# Editing a minibinder against a Nocardia WXG100 protein

Our target is a WXG100 family type VII secretion target from Nocardia, or possibly one domain of it. The starting design is a 70-residue minibinder with two helices.

Target: MGEYGVDMSLQVDPAVLRQGAAVLHTHRVLLDDLLAGIRFEHSKLREVWNGRAADHVAAVWEELAPRVTAHIAELTSLASGLATAADSFATQDETRASRITSAECSLDLP

Starting design: MKEKIDKLIEKLGKDIQEFKDLFKELKASGSASGEPPDPPKKRMIKLMERVMEIIEEAIKILEKAIKKLS

Computed backbone of the complex, before any changes:
Amino acid sequence: MGEYGVDMSLQVDPAVLRQGAAVLHTHRVLLDDLLAGIRFEHSKLREVWNGRAADHVAAVWEELAPRVTAHIAELTSLASGLATAADSFATQDETRASRITSAECSLDLP
Amino acid sequence: MKEKIDKLIEKLGKDIQEFKDLFKELKASGSASGEPPDPPKKRMIKLMERVMEIIEEAIKILEKAIKKLS
């Protein structure tokens, strides 16, 4: 399997990765705001809603909210990683183009 | 990076399911009376729906990223 023969199949579009990273950062901010809104409305609901069903919903929410918050924070970390990967792939493309030019000047390649 | 993306997609998928289950419990708690739900419950349900929608969109972006990285 030649690296040059499959380079196009291994190439990534840096613009798509950067766009995805930007949208994921926006989603993290929106989700944080929405989770805070849910917490507020739940506290207001508890002022007028009591009983076993209300206690069960509260227990589920108390476990779910911090777990989702942690998973949303992972979106930020992955978005940064996608942006870094996009930059790394763009650099590799420039390096490969330079190497190909040098190799064409030398027709005696192994 | 693909492994981290796959794990987060799985975690987010489970989060959506737990939101759906909680959503069903909230709707059931007030629907039997035929009266409108309490305003905070109605607003909480709306916000939960938006959370699920945004998480689904995030999963689609992550799935696309896996394809581009492969």

The binder's first helix runs along the target from L78 past H71 to W49. Its second crosses the target's L45, I38, L31 and L24, ending near F89. The interface is largely hydrophobic, with salt bridges to target E41, R67 and E74.

All structures and binding outcomes here are computed, not measured. Each round edits the baseline, the best design so far. Edited residues belong to the binder, and the partners they touch belong to the target.

## Round 1

Problem: K4 grazes target L78, L12 grazes H71 and L75, P40 rests on K44 and L45, and A58 meets L75. Are K4E, L12N, P40V and A58F likely to harm binding?

Solution: Yes, the predicted harm is large. F58 reaches L24, L75 and L78, and N12 hydrogen-bonds to H71, but the pose shifts and binder L8 loses H71 and L75. The ring may need more room than alanine's site offers.

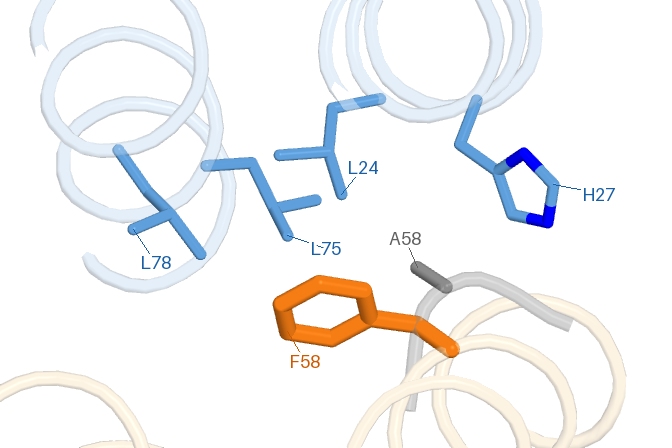
A58F near target L24, H27, L75 and L78, with the old side chain gray, the new one orange and target residues blue. In every panel, a dashed line is a polar contact in that particular model; the text counts only contacts that most of the models share.

## Round 2

Problem: P40 touches target K44 and L45, L47 touches G37 and I38, R50 meets L34, and K68 lies against V16 and L17. Do P40H, L47N, R50K and K68V sacrifice binding strength?

Solution: No, predicted strength improves, and all four edits enter the baseline. H40 adds a hydrogen bond to E41, N47 sits against L34 and I38, and K50 keeps L34. V68 adds V12, plausibly suiting that greasy patch better than lysine. No single edit can claim the gain.

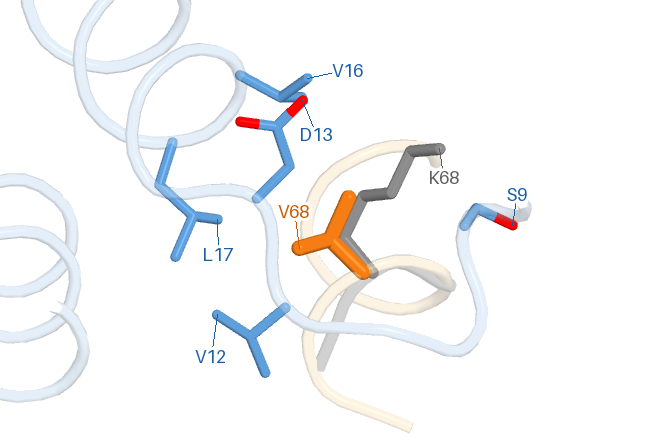
K68V beside target V12, V16 and L17.

## Round 3

Problem: F19 contacts target W61, L64 and V68, while L22 covers V57, V60 and W61. E57 brushes H27, and A65 meets L82. With F19Y, L22V, E57D and A65I, is the binder stronger, weaker or unchanged?

Solution: Weaker, by prediction. Y19 loses V68, and the shorter V22 retains only V60. D57 gains a hydrogen bond to H27, but that probably cannot repay the thinner hydrophobic cover.

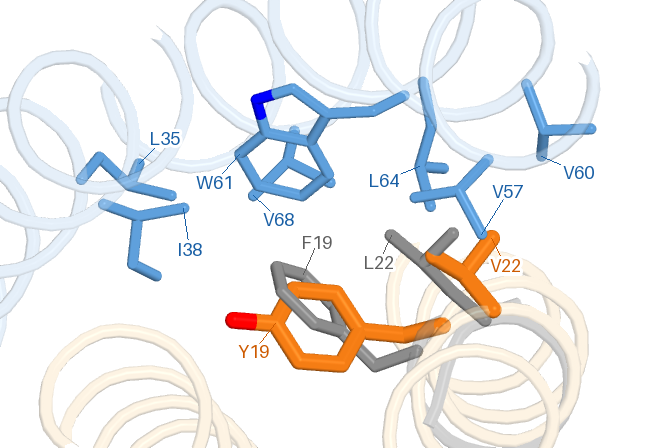
F19Y and L22V near target V57, V60, W61, L64 and V68.

## Round 4

Problem: K11 pairs with target E74, E18 pairs with R67, and L69 touches L17 and F89. Does a variant with K11E, E18I and L69R outperform the baseline?

Solution: No, it is predicted to underperform. E11 takes over the salt bridge to R67, leaving E74 without its partner, while I18 offers only nonpolar contact. R69 leaves L17 and F89, a patch that likely prefers leucine to a charge.

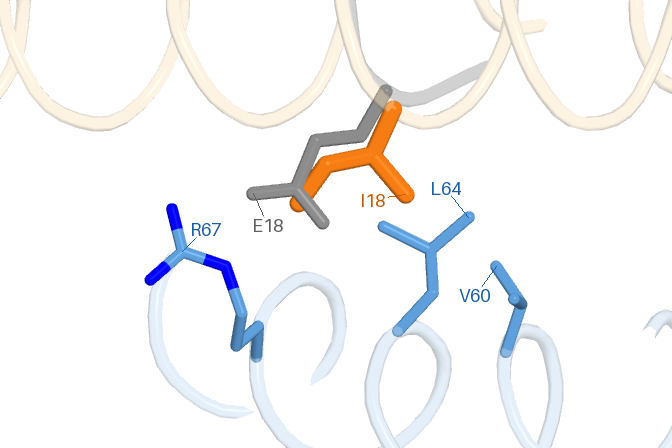
E18I near target V60, L64 and R67.

## Round 5

Problem: K11 forms a salt bridge with target E74, D15 hydrogen-bonds to H71, and K50 touches L34. What is the verdict on K11R, D15N and K50R?

Solution: Neutral in the model, so the baseline stays. All those interactions survive. Arginine keeps lysine's charge and asparagine keeps aspartate's shape and ability to hydrogen-bond, which probably explains the tolerance.

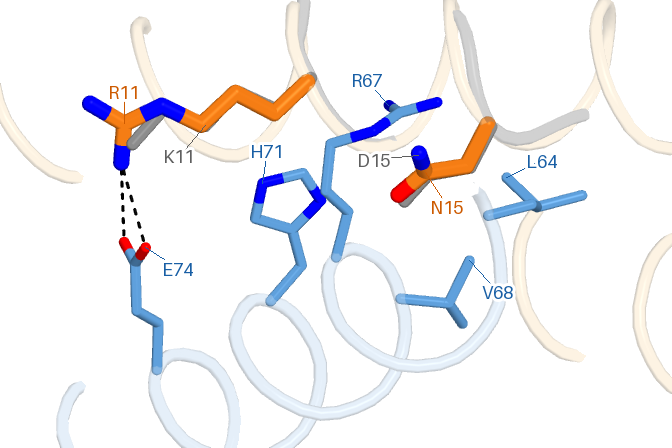
D15N and K11R near target V68, H71 and E74.

## Round 6

Problem: R43 pairs with target E41, while A58 and L62 both touch L75. Are R43W, A58W and L62I likely to hurt binding?

Solution: Yes, severely, the model predicts. W58 reaches H27, L31, H71, I72 and L75, and I62 moves to L78. However, target E41 loses both its salt bridge and its hydrogen bond from binder H40. Crowding at 58 may add to that cost.

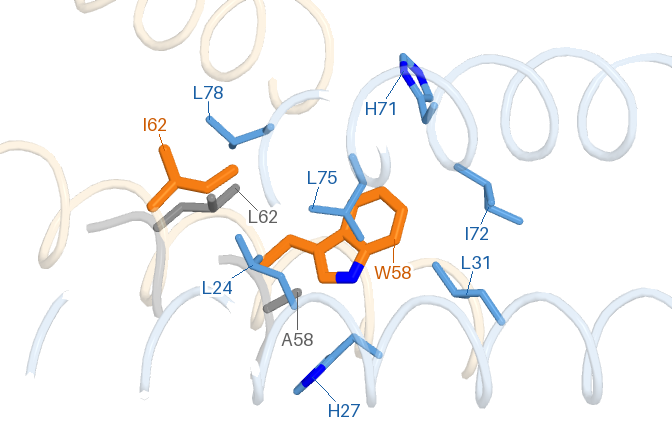
A58W and L62I among target H27, L31, H71, I72, L75 and L78.

## Round 7

Problem: I5 touches target L78, L8 spans H71, E74, L75 and L78, D38 meets L45, and L69 contacts L17 and F89. Do I5L, L8Q, D38E and L69G give up binding strength?

Solution: Yes, a great deal of predicted strength goes. Q8 hydrogen-bonds to S77 but keeps only L78 of its old partners. L5 moves to G81, and G69 leaves its patch. Losing hydrophobic anchors at both ends of the chain is a likely cause.

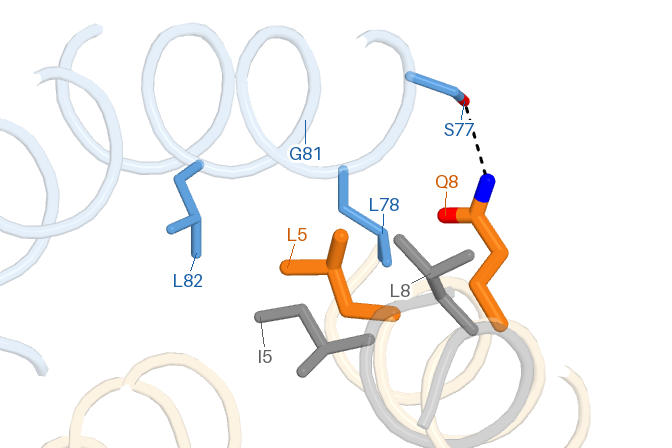
L8Q and I5L near target S77, L78, G81 and L82, with the old binder laid onto the new pose.

## Round 8

Problem: K11 pairs with target E74. L22 covers V57, V60 and W61, L26 touches W49 and V57, and V51 meets L31 and L34. Where do K11R, L22Q, L26V and V51A belong: stronger, weaker or no change?

Solution: The model says weaker. Q22 keeps only V60, V26 loses W49, and A51 loses L31. Since R11 holds its salt bridge and was tolerated in round 5, the reduced hydrophobic contact is the likelier explanation.

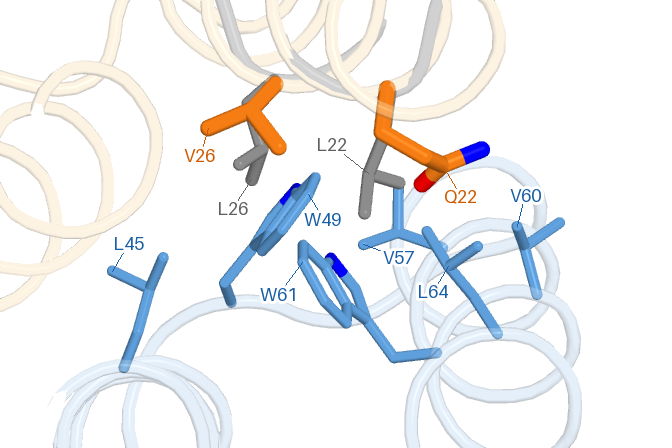
L22Q and L26V near target W49, V57, V60 and W61.

## Round 9

Problem: L8 spans target H71, E74, L75 and L78, K41 touches L45, and I61 fits against G20, V23 and L24. Do L8G, K41L and I61F beat the baseline?

Solution: No, predicted binding falls far short. L41 adds V57, but G8 hardly reaches the target and F61 holds only V23. Glycine removes an anchor and may loosen the helix, while the ring seems a poor fit at 61.

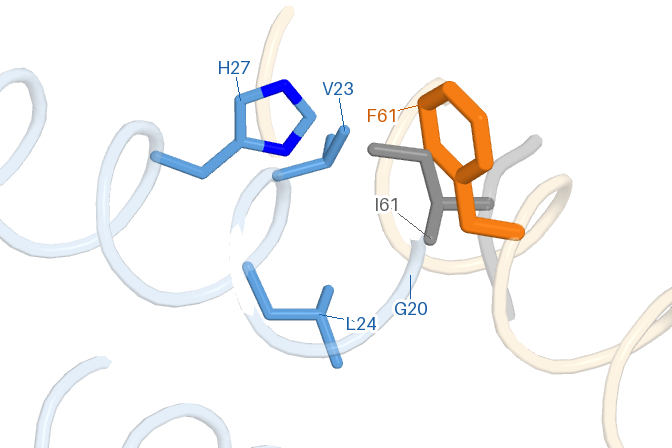
I61F beside target G20, V23, L24 and H27.

## Round 10

Problem: M1 touches target G81, D15 hydrogen-bonds to H71, and E18 and R43 pair with R67 and E41, respectively. What is the verdict on M1R, D15P, E18D and R43I?

Solution: Strongly detrimental, as modelled. D18 keeps its salt bridge, but I43 cannot form one, R1 has no stable partner, and P15 loses the hydrogen bond. A mid-helix proline probably strains the backbone too.

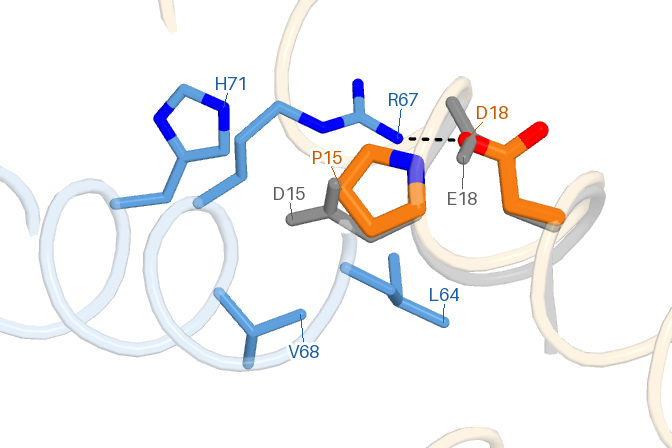
D15P and E18D near target L64, R67, V68 and H71.

## Round 11

Problem: K41 touches target L45, I55 touches L31, and A65 touches L82. Are K41A, I55F and A65S likely to damage binding?

Solution: No, they are predicted to help, and all three join the baseline. F55 reaches L31, V68, H71, I72 and L75, apparently filling space between target helices that isoleucine left open. A41 adds A54 and V57, while S65 keeps L82. The ring is an appealing explanation, but it is not tested alone.

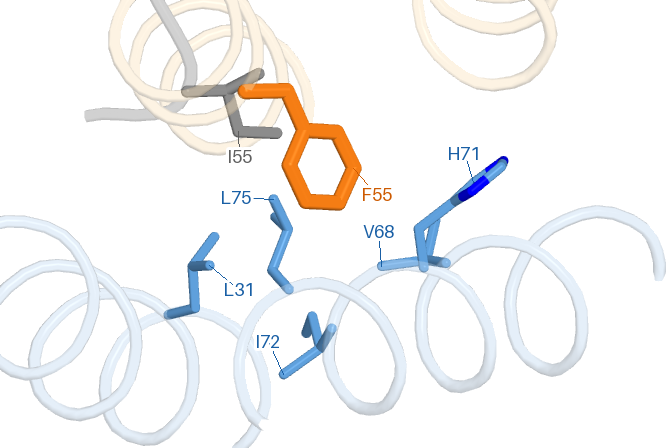
I55F among target L31, V68, H71, I72 and L75.

## Round 12

Problem: M1 meets target G81, and D15 now pairs with R67 as well as hydrogen-bonding to H71. K50 touches L34, and E57 grazes H27. Do M1V, D15V, K50R and E57A sacrifice strength?

Solution: Yes, predicted strength drops. V15 touches V68 but makes neither polar interaction, and V1 loses G81. Asparagine was tolerated at 15, so hydrogen bonding may matter more there than charge.

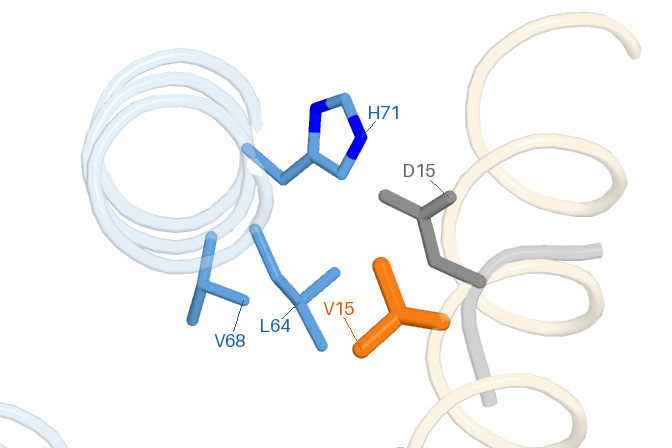
D15V near target L64, V68 and H71, with the old binder laid onto the new pose.

## Round 13

Problem: S33 brushes target A53, A41 sits against L45, A54 and V57, and R43 pairs with E41. Do S33D, A41L and R43L make a stronger, weaker or unchanged binder?

Solution: A weaker one is expected. D33 finds no lasting partner, and L41 trades A54 for W49. L43 still touches target E41 but cannot complement its charge, a loss shared by every replacement tried at 43.

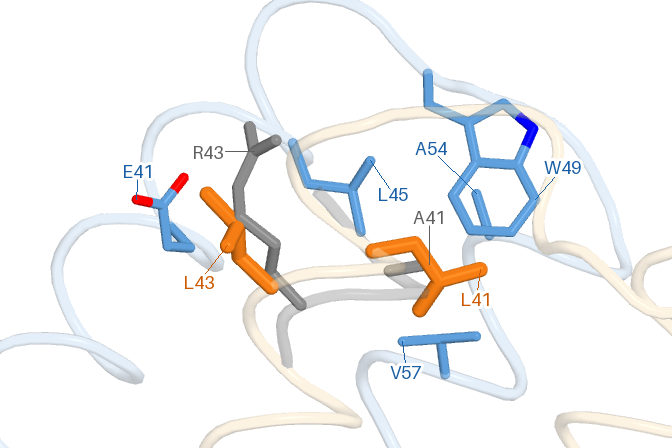
A41L and R43L near target E41, L45, W49, A54 and V57.

## Round 14

Problem: F19 contacts target L64, R67 and V68, I61 meets G20, V23 and L24, and L62 touches L78. Do F19N, I61F and L62F improve on the baseline?

Solution: No, they underperform in the prediction. F62 spreads across L24, L75, L78 and L82, but N19 keeps only L64 and F61 only L24. Binder E18 also loses its bridge to R67. The gain at 62 seems too small to offset these losses.

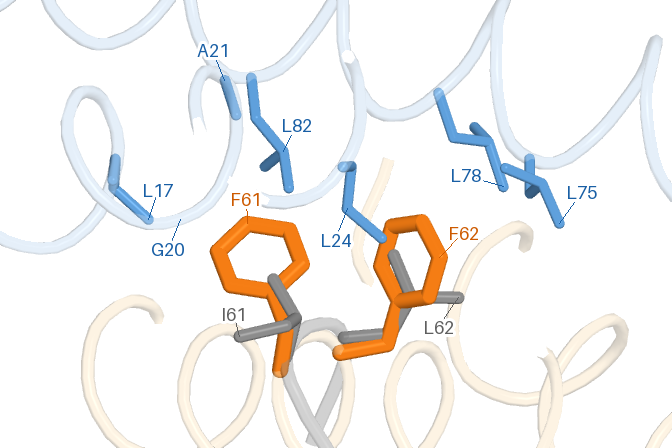
I61F and L62F near target G20, L24, L75, L78 and L82.

## Round 15

Problem: L8 lies against target E74, L75 and L78, F23 against L64, M48 against I38 and W61, and V68 against V16 and L17. What is the verdict on L8Y, F23Y, M48W and V68I?

Solution: The prediction is heavily detrimental. Y8 hydrogen-bonds to H71, and W48 and I68 gain partners, but Y23 loses contact and binder K11 loses its bridge to E74. Added bulk may disturb the fit, though the contacts do not explain so large a drop.

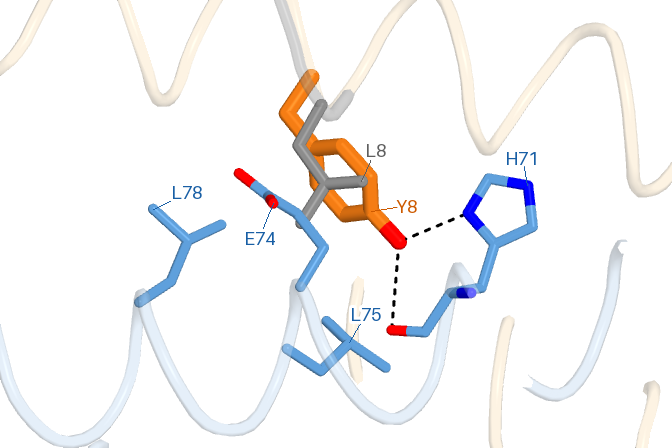
L8Y beside target H71, E74, L75 and L78.

## Round 16

Problem: K11 pairs with target E74, L12 touches H71, I54 covers H27, L30 and L31, and A58 meets L75. Are K11A, L12Q, I54D and A58M likely to be harmful?

Solution: Yes, predicted binding suffers badly. Q12 and D54 gain hydrogen bonds and M58 reaches more partners, but A11 loses the salt bridge. D54 also places a charge beside target leucines, which is probably costly. Every enlargement at 58 has accompanied a steep decline.

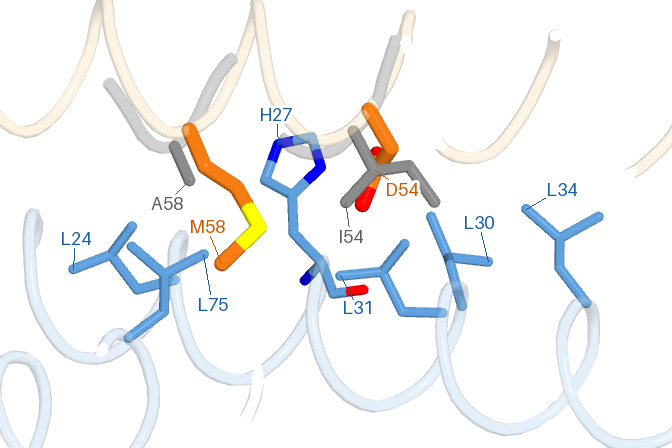
I54D and A58M near target L24, H27, L30, L31 and L75.

## Round 17

Problem: L12 touches target H71, E18 pairs with R67, E57 grazes H27, and K67 has no stable partner. Do L12F, E18A, E57G and K67R cost binding strength?

Solution: Yes, the computed loss is large. A18 gives up the salt bridge, and F12 gains L75 while binder L8 loses it, suggesting competition for space. Glycine at 57 may also destabilize the helix.

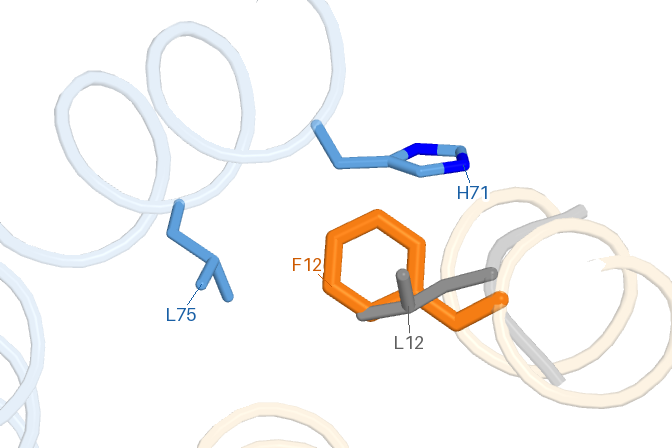
L12F beside target H71 and L75.

## Round 18

Problem: L8 contacts target E74, L75 and L78, L12 touches H71, E18 pairs with R67, and F19 covers L64, R67 and V68. How do L8F, L12I, E18K and F19V sort: stronger, weaker or no change?

Solution: Weaker, according to the model. F8 adds H71 and I12 keeps it, but V19 only skims L64. K18 puts a positive charge near target R67, likely turning attraction into repulsion.

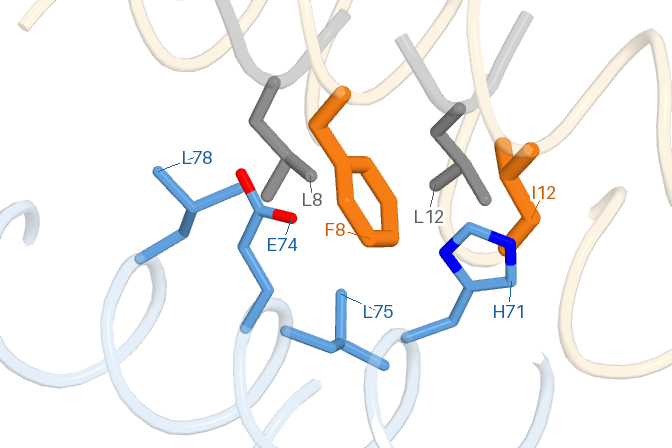
L8F and L12I near target H71, E74, L75 and L78.

## What this target wants

The best design comes from round 11 and carries P40H, K41A, L47N, R50K, I55F, A65S and K68V. It is predicted to bind better than the start, with a confidently modelled interface.

Final design: MKEKIDKLIEKLGKDIQEFKDLFKELKASGSASGEPPDPHAKRMIKNMEKVMEIFEEAIKILEKSIKVLS

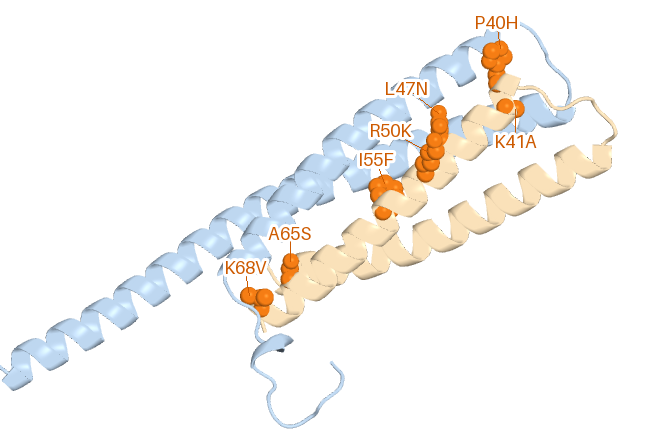
The final complex, with the target pale blue, the binder pale orange and side chains that differ from the start as orange spheres.

Because edits came in groups, these preferences are inferences. The predictions favor a long hydrophobic face: binder L8 against target L75 and L78, F19 and L22 near L64, I54 against L30 and L31, I61 near G20, and V68 and L69 around L17. Binder position 55 accommodates phenylalanine between target L31 and I72, while alanine appears to suit 41 and 58.

Around that face, the predictions favor a positive binder residue at 11 for target E74, an acid at 18 for R67, and arginine at 43 for E41, with H40 adding a hydrogen bond. Binder position 15 appears to need a hydrogen-bonding side chain for target H71.

They disfavor bulk at binder position 58, a ring at 61, replacing the leucines at 8 and 12, shrunken or polar hydrophobic anchors, broken salt bridges, and proline or glycine inside the helices. Extra contacts alone do not ensure better predicted binding, especially when existing interactions are lost along the way.